The most distinctive feature of this site on ribosome-binding factor A from Candidatus Tremblaya phenacola was a lone arginine on a helix, a positive charge beside a largely greasy strand. The binder was a nanobody, and both chains are numbered sequentially from their first residue, so binder positions do not follow antibody numbering schemes.

Target sequence: MSFEHIKNPLSYKRSISRLKYELLNILSNTEELRDNIITTQNLVLTKDRKRLIVSFSSLFGNINKVARMLSSYSKTICRILYARVNLKGFPRLTFIPVSKS

Starting binder sequence: EVQLVESGGGVVQPGGSLRLSCVASRIISSLDAMAWYRQTPGNQRDWLATILDDGGTHYADSVKGRFTVSRDNAKNTVYLQMNSLRPEDTALYYCRDLVRDYWGQGTLVTVSS

The predicted pose of the binder on its target:
């Protein structure tokens, strides 16, 4: 008997898509953040499920100021995400700036 | 315990070049998402560049075209090639493991005539 747990790729993809949708909704409806027009380009849940890594860019504003603002709201954002999608493992959010496309 | 060590900082004239290195501890088994930041006295750390596990690179507008981030997985090392240096690039430079949230101790770059 194999003790390997093979993660279902389709279930993972659906979970990431749901998280991306909810995160964009939170960012677009947060008064302090919405005017920066923040987009997320990639979400990666680490294998240990302790971190959700969010690659983001902003259309307006200084990217470093936006990054600091996101970091300061990260616990609140994570709590809202958990309430909406019951995020297993309760990961910490790490926001990484990327270039606009 | 120290997981990231930056090196390669020094004094250089405007228009000069430097290459910074960030050597990761073997505890860091992969360089999935690594970034460079810099800090001037009295200010917060500013993001400069990111390199991702697929080789994708991203740059802040202030350094785009002058700085290049790269990686050598065999040496567990990330580099920042800095060209056309300006006095405003004078700062303490840090590398960061974005996945594990480790920071190096920094390497000082001084651009002065």
């Amino acid at each position: 008997m194999s003790f390997e747990h093979i993660k279902n790729p389709l279930s993972y993809k659906r979970s990431i898509s749901r998280l991306k949708y909810e995160l964009l909704n939170i960012l677009s409806n947060t008064e302090e953040l919405r005017d920066n027009i923040i987009t997320t380009q990639n979400l990666v849940l680490t294998k240990d499920r302790k971190r959700l890594i969010v690659s983001f860019s902003s259309l307006f504003g200084n990217i470093n100021k936006v990054a600091r603002m996101l970091s300061s709201y990260s616990k609140t954002i994570c709590r809202i995400l958990y309430a909406r999608v019951n995020l297993k493992g309760f990961p910490r959010l790490t926001f990484i700036p990327v270039s606009k496309s | 315990e120290v997981q990231l060590v930056e090196s390669g900082g020094g004094v250089v004239q405007p228009g000069g070049s430097l290459r910074l290195s960030c050597v990761a501890s073997r505890i860091i088994s992969s360089l999935d998402a690594m970034a460079w930041y810099r800090q001037t006295p009295g200010n917060q750390r500013d993001w400069l560049a990111t390199i991702l596990d697929d080789g994708g690179t991203h740059y802040a507008d202030s350094v785009k075209g002058r700085f290049t981030v790269s990686r050598d997985n065999a040496k567990n090392t990330v580099y920042l090639q800095m060209n056309s240096l300006r006095p405003e690039d004078t700062a303490l430079y840090y590398c960061r493991d974005l996945v594990r949230d480790y920071w190096g101790q920094g390497t000082l770059v001084t651009v002065s005539s």

The arginine was R68. In the starting design, three framework residues of the binder met it: Q44 through a hydrogen bond, R45 through its backbone, and D46 through a salt bridge. W47, also framework, covered I63, P97 and V98 of the target. From CDR2, H58 and Y59 reached S99 at the end of the target's strand. From CDR3, L98 lay on I96, and V99 met R51 and I53. All structures and binding changes here were computed, the latter from a structure prediction model's interface score; nothing was measured. Each variant was compared with the incumbent, the best design so far, which at first was the starting design.

## Variant 1: Y59H

The mutation replaced a CDR2 tyrosine of the binder whose backbone hydrogen-bonded to S99 of the target. Y59H, applied to this binder, was predicted to yield a looser binder of the target, and the incumbent was kept. The model could not place H59 reliably. Because the recorded bond came from the backbone, the loss may reflect the smaller, more polar ring disturbing how this stretch settled.

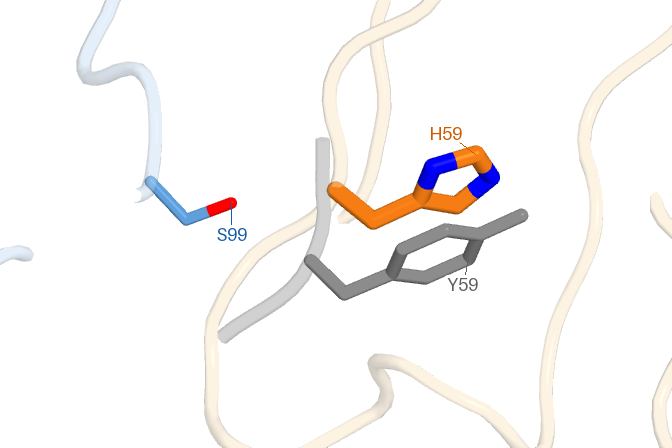
Close-up of Y59H, with the old side chain in gray, the new one in orange and target residue S99 in blue. Here and below, any dashes link polar atoms that lie close in one sampled model; the text follows the consensus of the predictions, so the two can differ.

## Variant 2: V99I

V99, in CDR3 of the binder, hydrogen-bonded to R51 through its backbone and rested its side chain on I53 of the target. The mutation added one carbon to a side chain that stayed greasy. With V99I in place, the binder was predicted to underperform the incumbent, which was retained. I99 had no dependable modelled position. The extra bulk may have been hard to accommodate, though the contacts alone do not establish this.

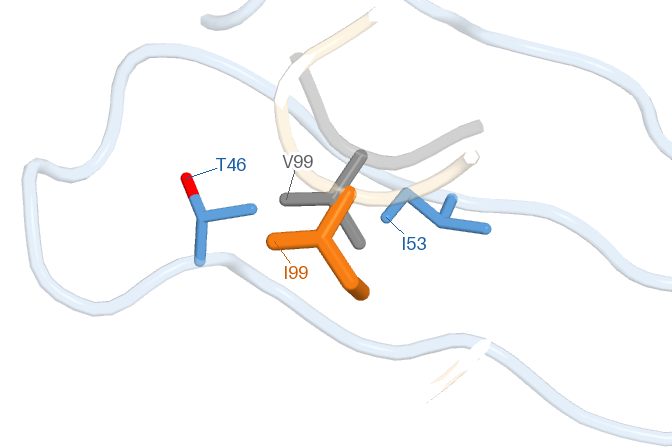
Close-up of V99I, with target residues T46 and I53.

## Variant 3: L98F

L98, the neighboring CDR3 residue, touched only I96 on the target's strand. The mutation exchanged its branched aliphatic side chain for a flat aromatic one. Swapping in L98F was predicted to leave the binder a stronger binder of the target, so F98 was carried forward. F98 reached T94, I96 and P97, while the backbone hydrogen bond from R45 to R68 disappeared. The likely gain was broader nonpolar contact along the strand.

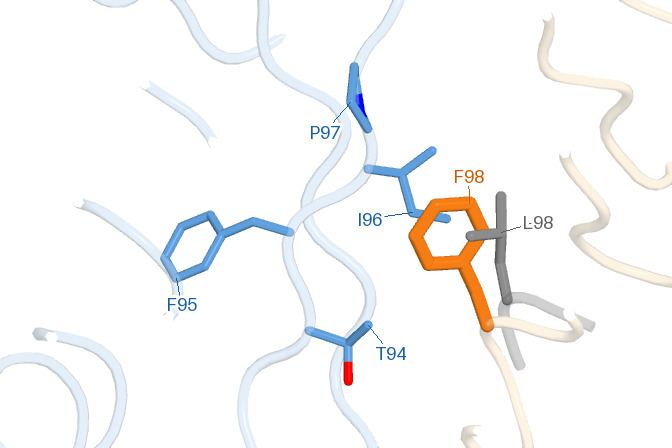
Close-up of L98F, with target residues T94, F95, I96 and P97.

## Variant 4: D101W

D101, near the end of CDR3, formed a salt bridge with R92 of the target. The mutation put a large, uncharged aromatic side chain in its place. Predicted binding of the target by this binder after D101W deteriorated sharply, and the incumbent stood. W101 was not confidently positioned. Loss of the negative charge that had paired with R92 is the simplest explanation.

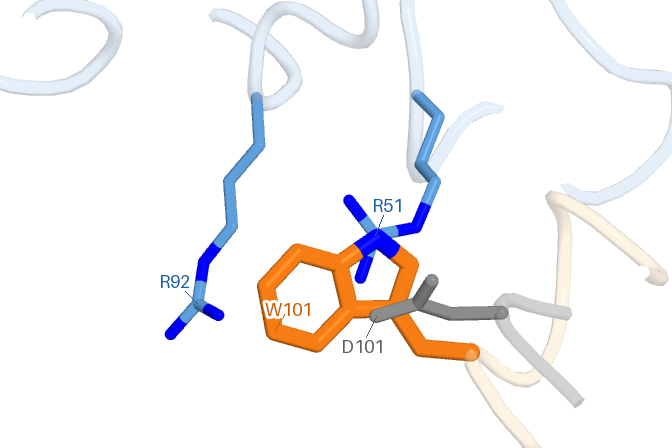
Close-up of D101W, with target residues R51 and R92.

## Variant 5: H58V

H58 in CDR2 lay against V98 and S99 of the target and hydrogen-bonded to S99, including its backbone. The mutation kept a side chain of moderate size but removed its polar groups. Computed for H58V: much weaker binding to the target. The incumbent was unchanged. V58 could not be placed with confidence, and valine's side chain cannot form the hydrogen bonds that histidine had made, which probably contributed.

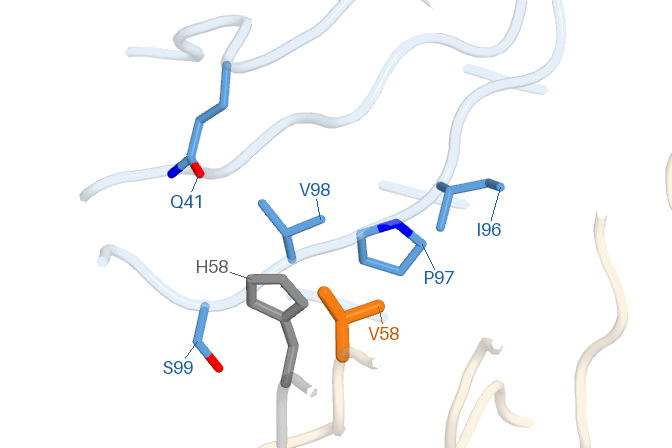
Close-up of H58V, with target residues Q41, I96, P97, V98 and S99.

## Variant 6: F98T

This mutation returned to position 98, where F98 of the incumbent covered T94, I96 and P97. Threonine is smaller, partly polar and has no ring. The comment attached to F98T: it seems to hurt predicted binding badly. F98 therefore stayed. T98 had no trustworthy modelled position, and the short side chain probably offered too little nonpolar surface to the strand.

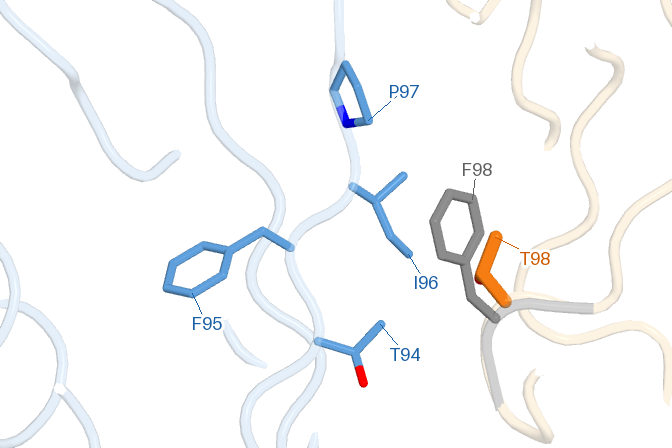
Close-up of F98T, with target residues T94, F95, I96 and P97.

## Variant 7: D53S and V99E

Two mutations were made together. D53, in CDR2, had no steady contact with the target. V99, in CDR3, held R51 through a backbone hydrogen bond. D53S with V99E, applied to this binder, was predicted to yield a far tighter binder of the target, and both were carried forward. S53 still had no steady contact. E99 kept the backbone bond to R51 and added contact with T46, while the salt bridge from D101 to R92 was lost. A negative charge at position 99 may suit surroundings that include R51, but no variant separated the two mutations, so neither can be credited alone.

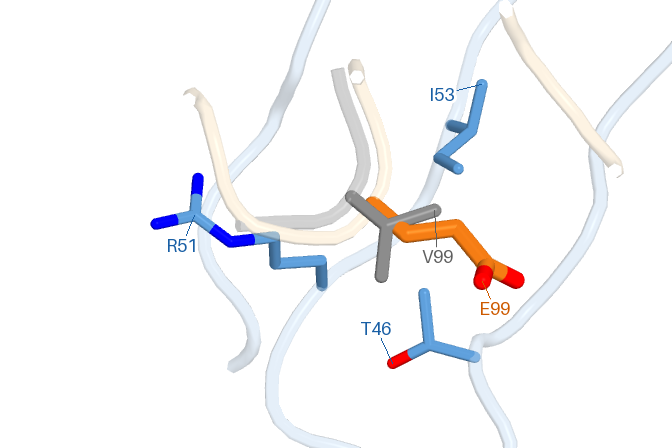
Close-up of V99E, with target residues T46, R51 and I53.

## Variant 8: L52S

L52, in CDR2, made only light contact with S55, I96 and V98 of the target. The mutation replaced its greasy side chain with a small polar one. With L52S in place, the binder was predicted to underperform the incumbent by a wide margin, and L52 was kept. S52 had no steady contact, and F98 lost its hold on T94. D46 regained a salt bridge with R68 and D101 came to rest on R51, yet neither compensated. Losing nonpolar surface beside I96 and V98 probably mattered more.

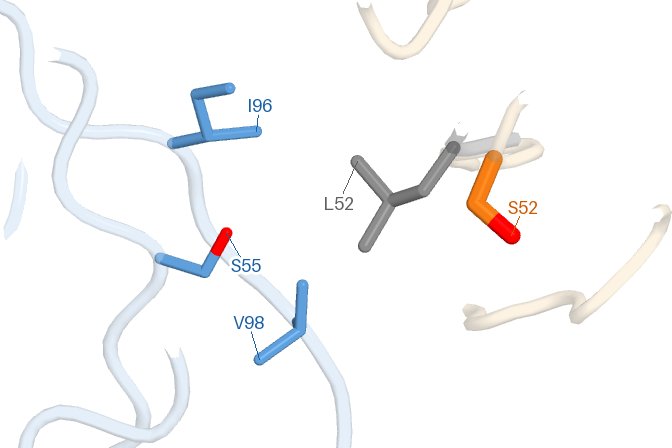
Close-up of L52S, with target residues S55, I96 and V98.

## Variant 9: F98W

F98 of the incumbent now touched T94, F95, I96 and P97. The mutation kept an aromatic side chain there but made it larger. Swapping in F98W was predicted to leave the binder a much weaker binder of the target, so F98 remained. W98 touched the same four residues, and R45 and D46 both regained their bonds to R68. The contacts therefore do not explain the loss; the larger ring system may simply have fitted less well.

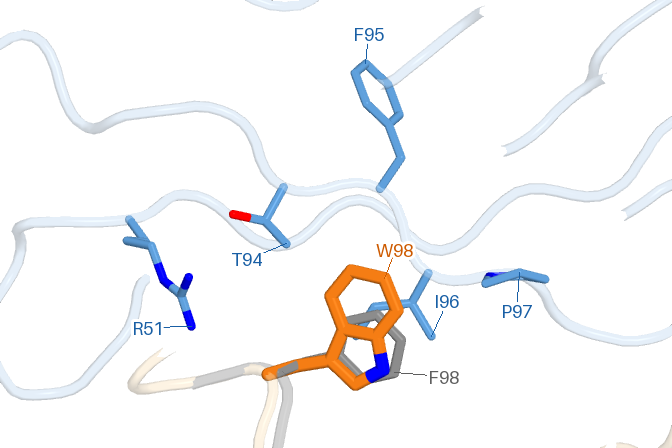
Close-up of F98W, with target residues R51, T94, F95, I96 and P97.

## Variant 10: R100Y

R100, in CDR3, came only marginally near R51 of the target. The mutation exchanged its positive charge for a neutral aromatic side chain. Predicted binding of the target by this binder after R100Y improved, and Y100 was carried forward. The new residue made slight contact with D48 as well as R51. Removing one of two like charges near each other may have eased repulsion, although the contacts at this position remained sparse.

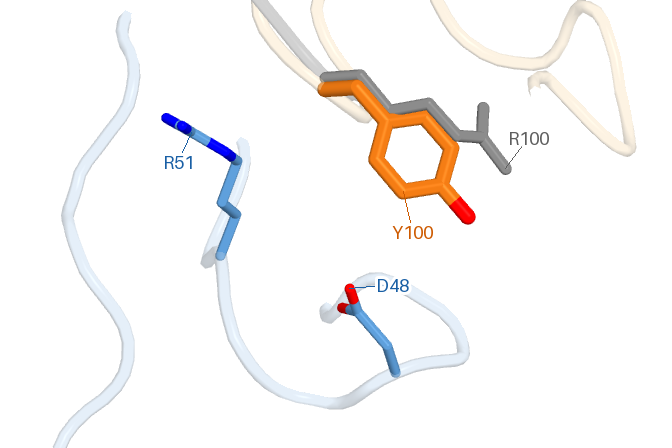
Close-up of R100Y, with target residues D48 and R51.

## Variant 11: H58Q

H58 still lay against V98 and S99, with its side chain hydrogen-bonded to the backbone of S99. Glutamine kept the capacity for hydrogen bonding but not the aromatic ring. Computed for H58Q: much weaker binding to the target. The incumbent was retained. Q58 was not reliably placed, which suggests that polarity alone did not replace histidine's combination of ring and hydrogen bond.

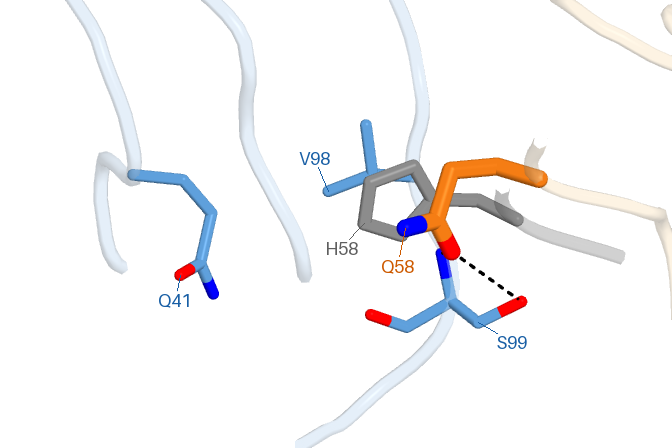
Close-up of H58Q, with target residues Q41, V98 and S99.

## Variant 12: L52G

L52 now rested on I96 of the target. The mutation removed its side chain altogether. The comment attached to L52G: it seems to hurt predicted binding severely. L52 was kept. G52 made no steady contact, and F98 lost its contact with F95, although D46 again formed a salt bridge with R68. As with serine at this position, the missing greasy side chain was the likely cause.

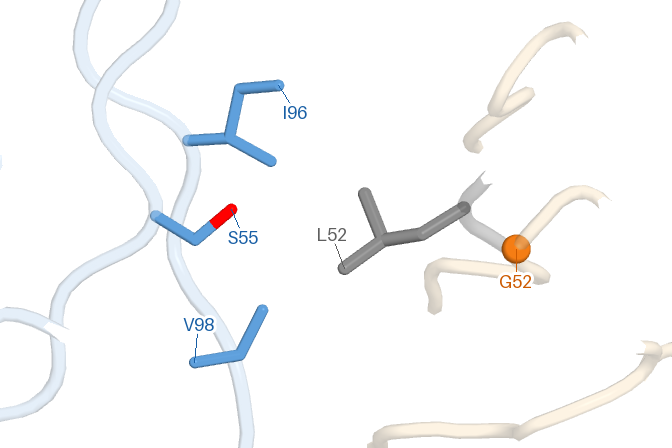
Close-up of L52G, with target residues S55, I96 and V98.

## Variant 13: L52S and H58S

Here two CDR2 mutations were combined. L52 covered I96, and H58 touched V98 and S99 while its side chain bonded to the backbone of S99. L52S with H58S, applied to this binder, was predicted to yield a far looser binder of the target, and the incumbent stood. S52 lost its contact, but S58 kept all those listed for H58. T50 let go of I96 and F98 of F95, despite new polar bonds from D46 to R68, F98 to R51 and E99 to K47. L52S had also failed alone in an earlier incumbent, so lost nonpolar cover probably contributed; the share due to H58S is unknown.

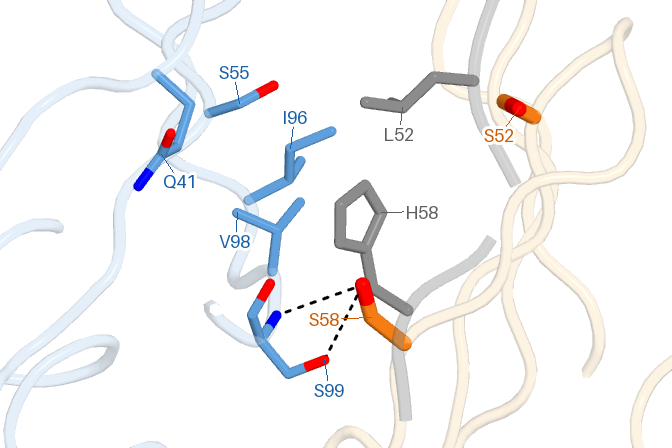
Close-up of H58S and L52S, with target residues Q41, S55, I96, V98 and S99.

## Variant 14: T50E and F98L

T50, in CDR2, touched I96, and its side chain hydrogen-bonded to the backbone of P97. F98 lay across T94, F95 and I96. The paired mutations brought a negative charge to position 50 and restored the starting leucine at 98. With T50E and F98L in place, the binder was predicted to underperform the incumbent by a large margin, and neither was adopted. Neither new residue was confidently placed. A charge beside greasy I96 is a plausible liability, but the two effects cannot be separated.

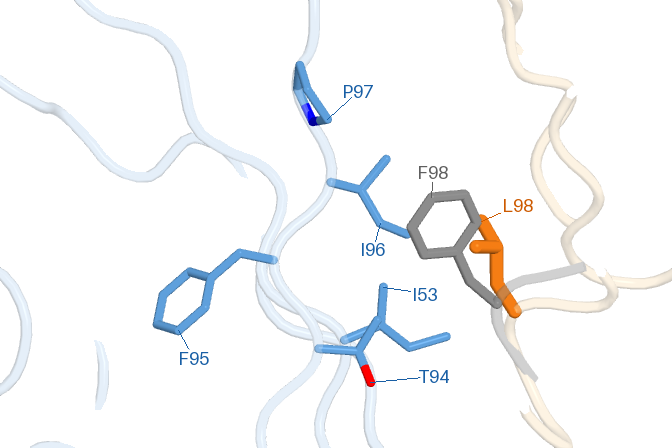
Close-up of F98L, with target residues I53, T94, F95, I96 and P97.

## Variant 15: D101T

D101 of the incumbent no longer paired with R92 and only skirted R51. The mutation replaced its acidic side chain with a neutral one. Swapping in D101T was predicted to leave the binder a much weaker binder of the target, so D101 remained. T101 had no steady contact, and F98 lost F95. Loss of negative charge near R51 may explain part of this, though such a slight contact hardly accounts for so large a drop.

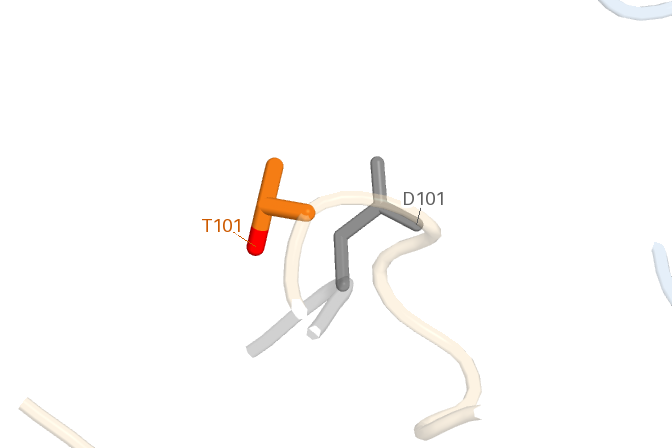
Close-up of D101T, with the old binder laid onto the new pose and no target residue close enough to be drawn.

## Variant 16: F98E and D101Q

Two CDR3 mutations were made together. F98 covered T94, F95 and I96, while D101 lay at the margin of R51. Glutamate put a charge where the ring had been, and glutamine removed the charge at 101. Predicted binding of the target by this binder after F98E and D101Q deteriorated greatly, and the incumbent was retained. E98 kept only I96, Q101 moved onto T94, and T50 lost I96. A charged side chain suits this nonpolar strand poorly, but the pair does not show how much each mutation cost.

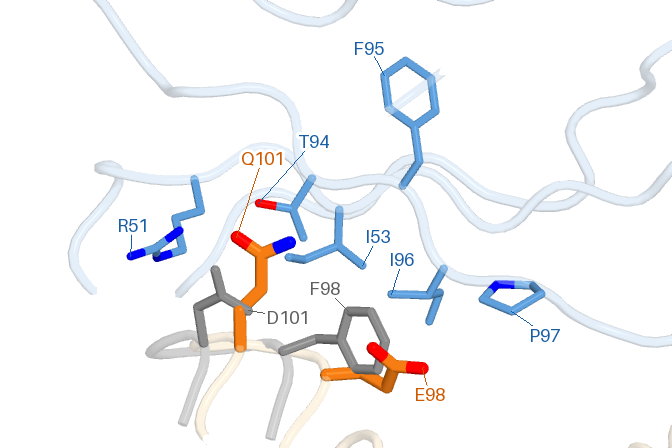
Close-up of F98E and D101Q, with target residues R51, I53, T94, F95, I96 and P97.

## Final design

The overall best was the incumbent set by R100Y. It carried L98F, D53S, V99E and R100Y, and was predicted to bind far better than the starting design, with a confidently modelled interface.

Final binder sequence: EVQLVESGGGVVQPGGSLRLSCVASRIISSLDAMAWYRQTPGNQRDWLATILSDGGTHYADSVKGRFTVSRDNAKNTVYLQMNSLRPEDTALYYCRDFEYDYWGQGTLVTVSS

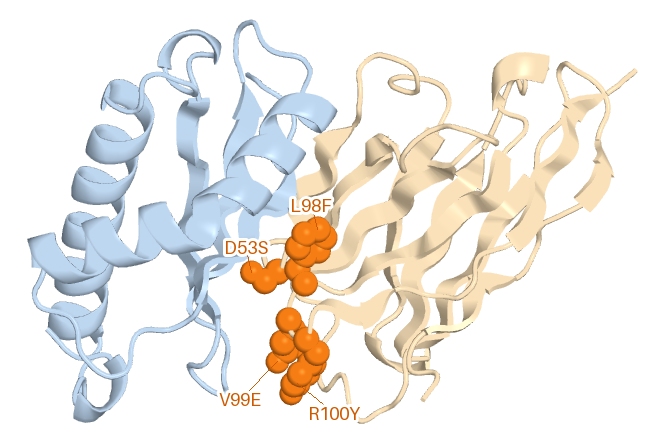
The whole final complex, with the target in pale blue, the binder in pale orange and the side chains that differ from the start as orange spheres.

## What this target wants from a binder

The predictions favor a nonpolar cover over the target's T94–V98 strand end. Position 98 is best served by phenylalanine: leucine ranked lower at the outset, and threonine and tryptophan each cost much. Position 52 wants leucine's greasy side chain, since serine and glycine both failed there.

At the strand's edge, position 58 favors histidine, which combines a ring with a hydrogen bond to S99; valine and glutamine were poor substitutes. Tyrosine is preferred to histidine at 59. Threonine at 50 touches I96 and bonds to P97, but its importance is less certain, because glutamate was tried there only alongside another mutation.

Near R51, the predictions favor aspartate at 101, where tryptophan and threonine both did badly, and tyrosine over arginine at 100. Glutamate at 99 looks promising, but it arrived together with D53S; isoleucine there was unfavorable. Q44, D46 and W47 contact the helix bearing R68 in the final model, yet none was mutated, so their value is untested.

What to avoid is small or polar replacements under the strand, loss of the acid at 101, and the assumption that more contacts mean better binding. Several variants regained bonds to R68 and were still predicted to be much weaker.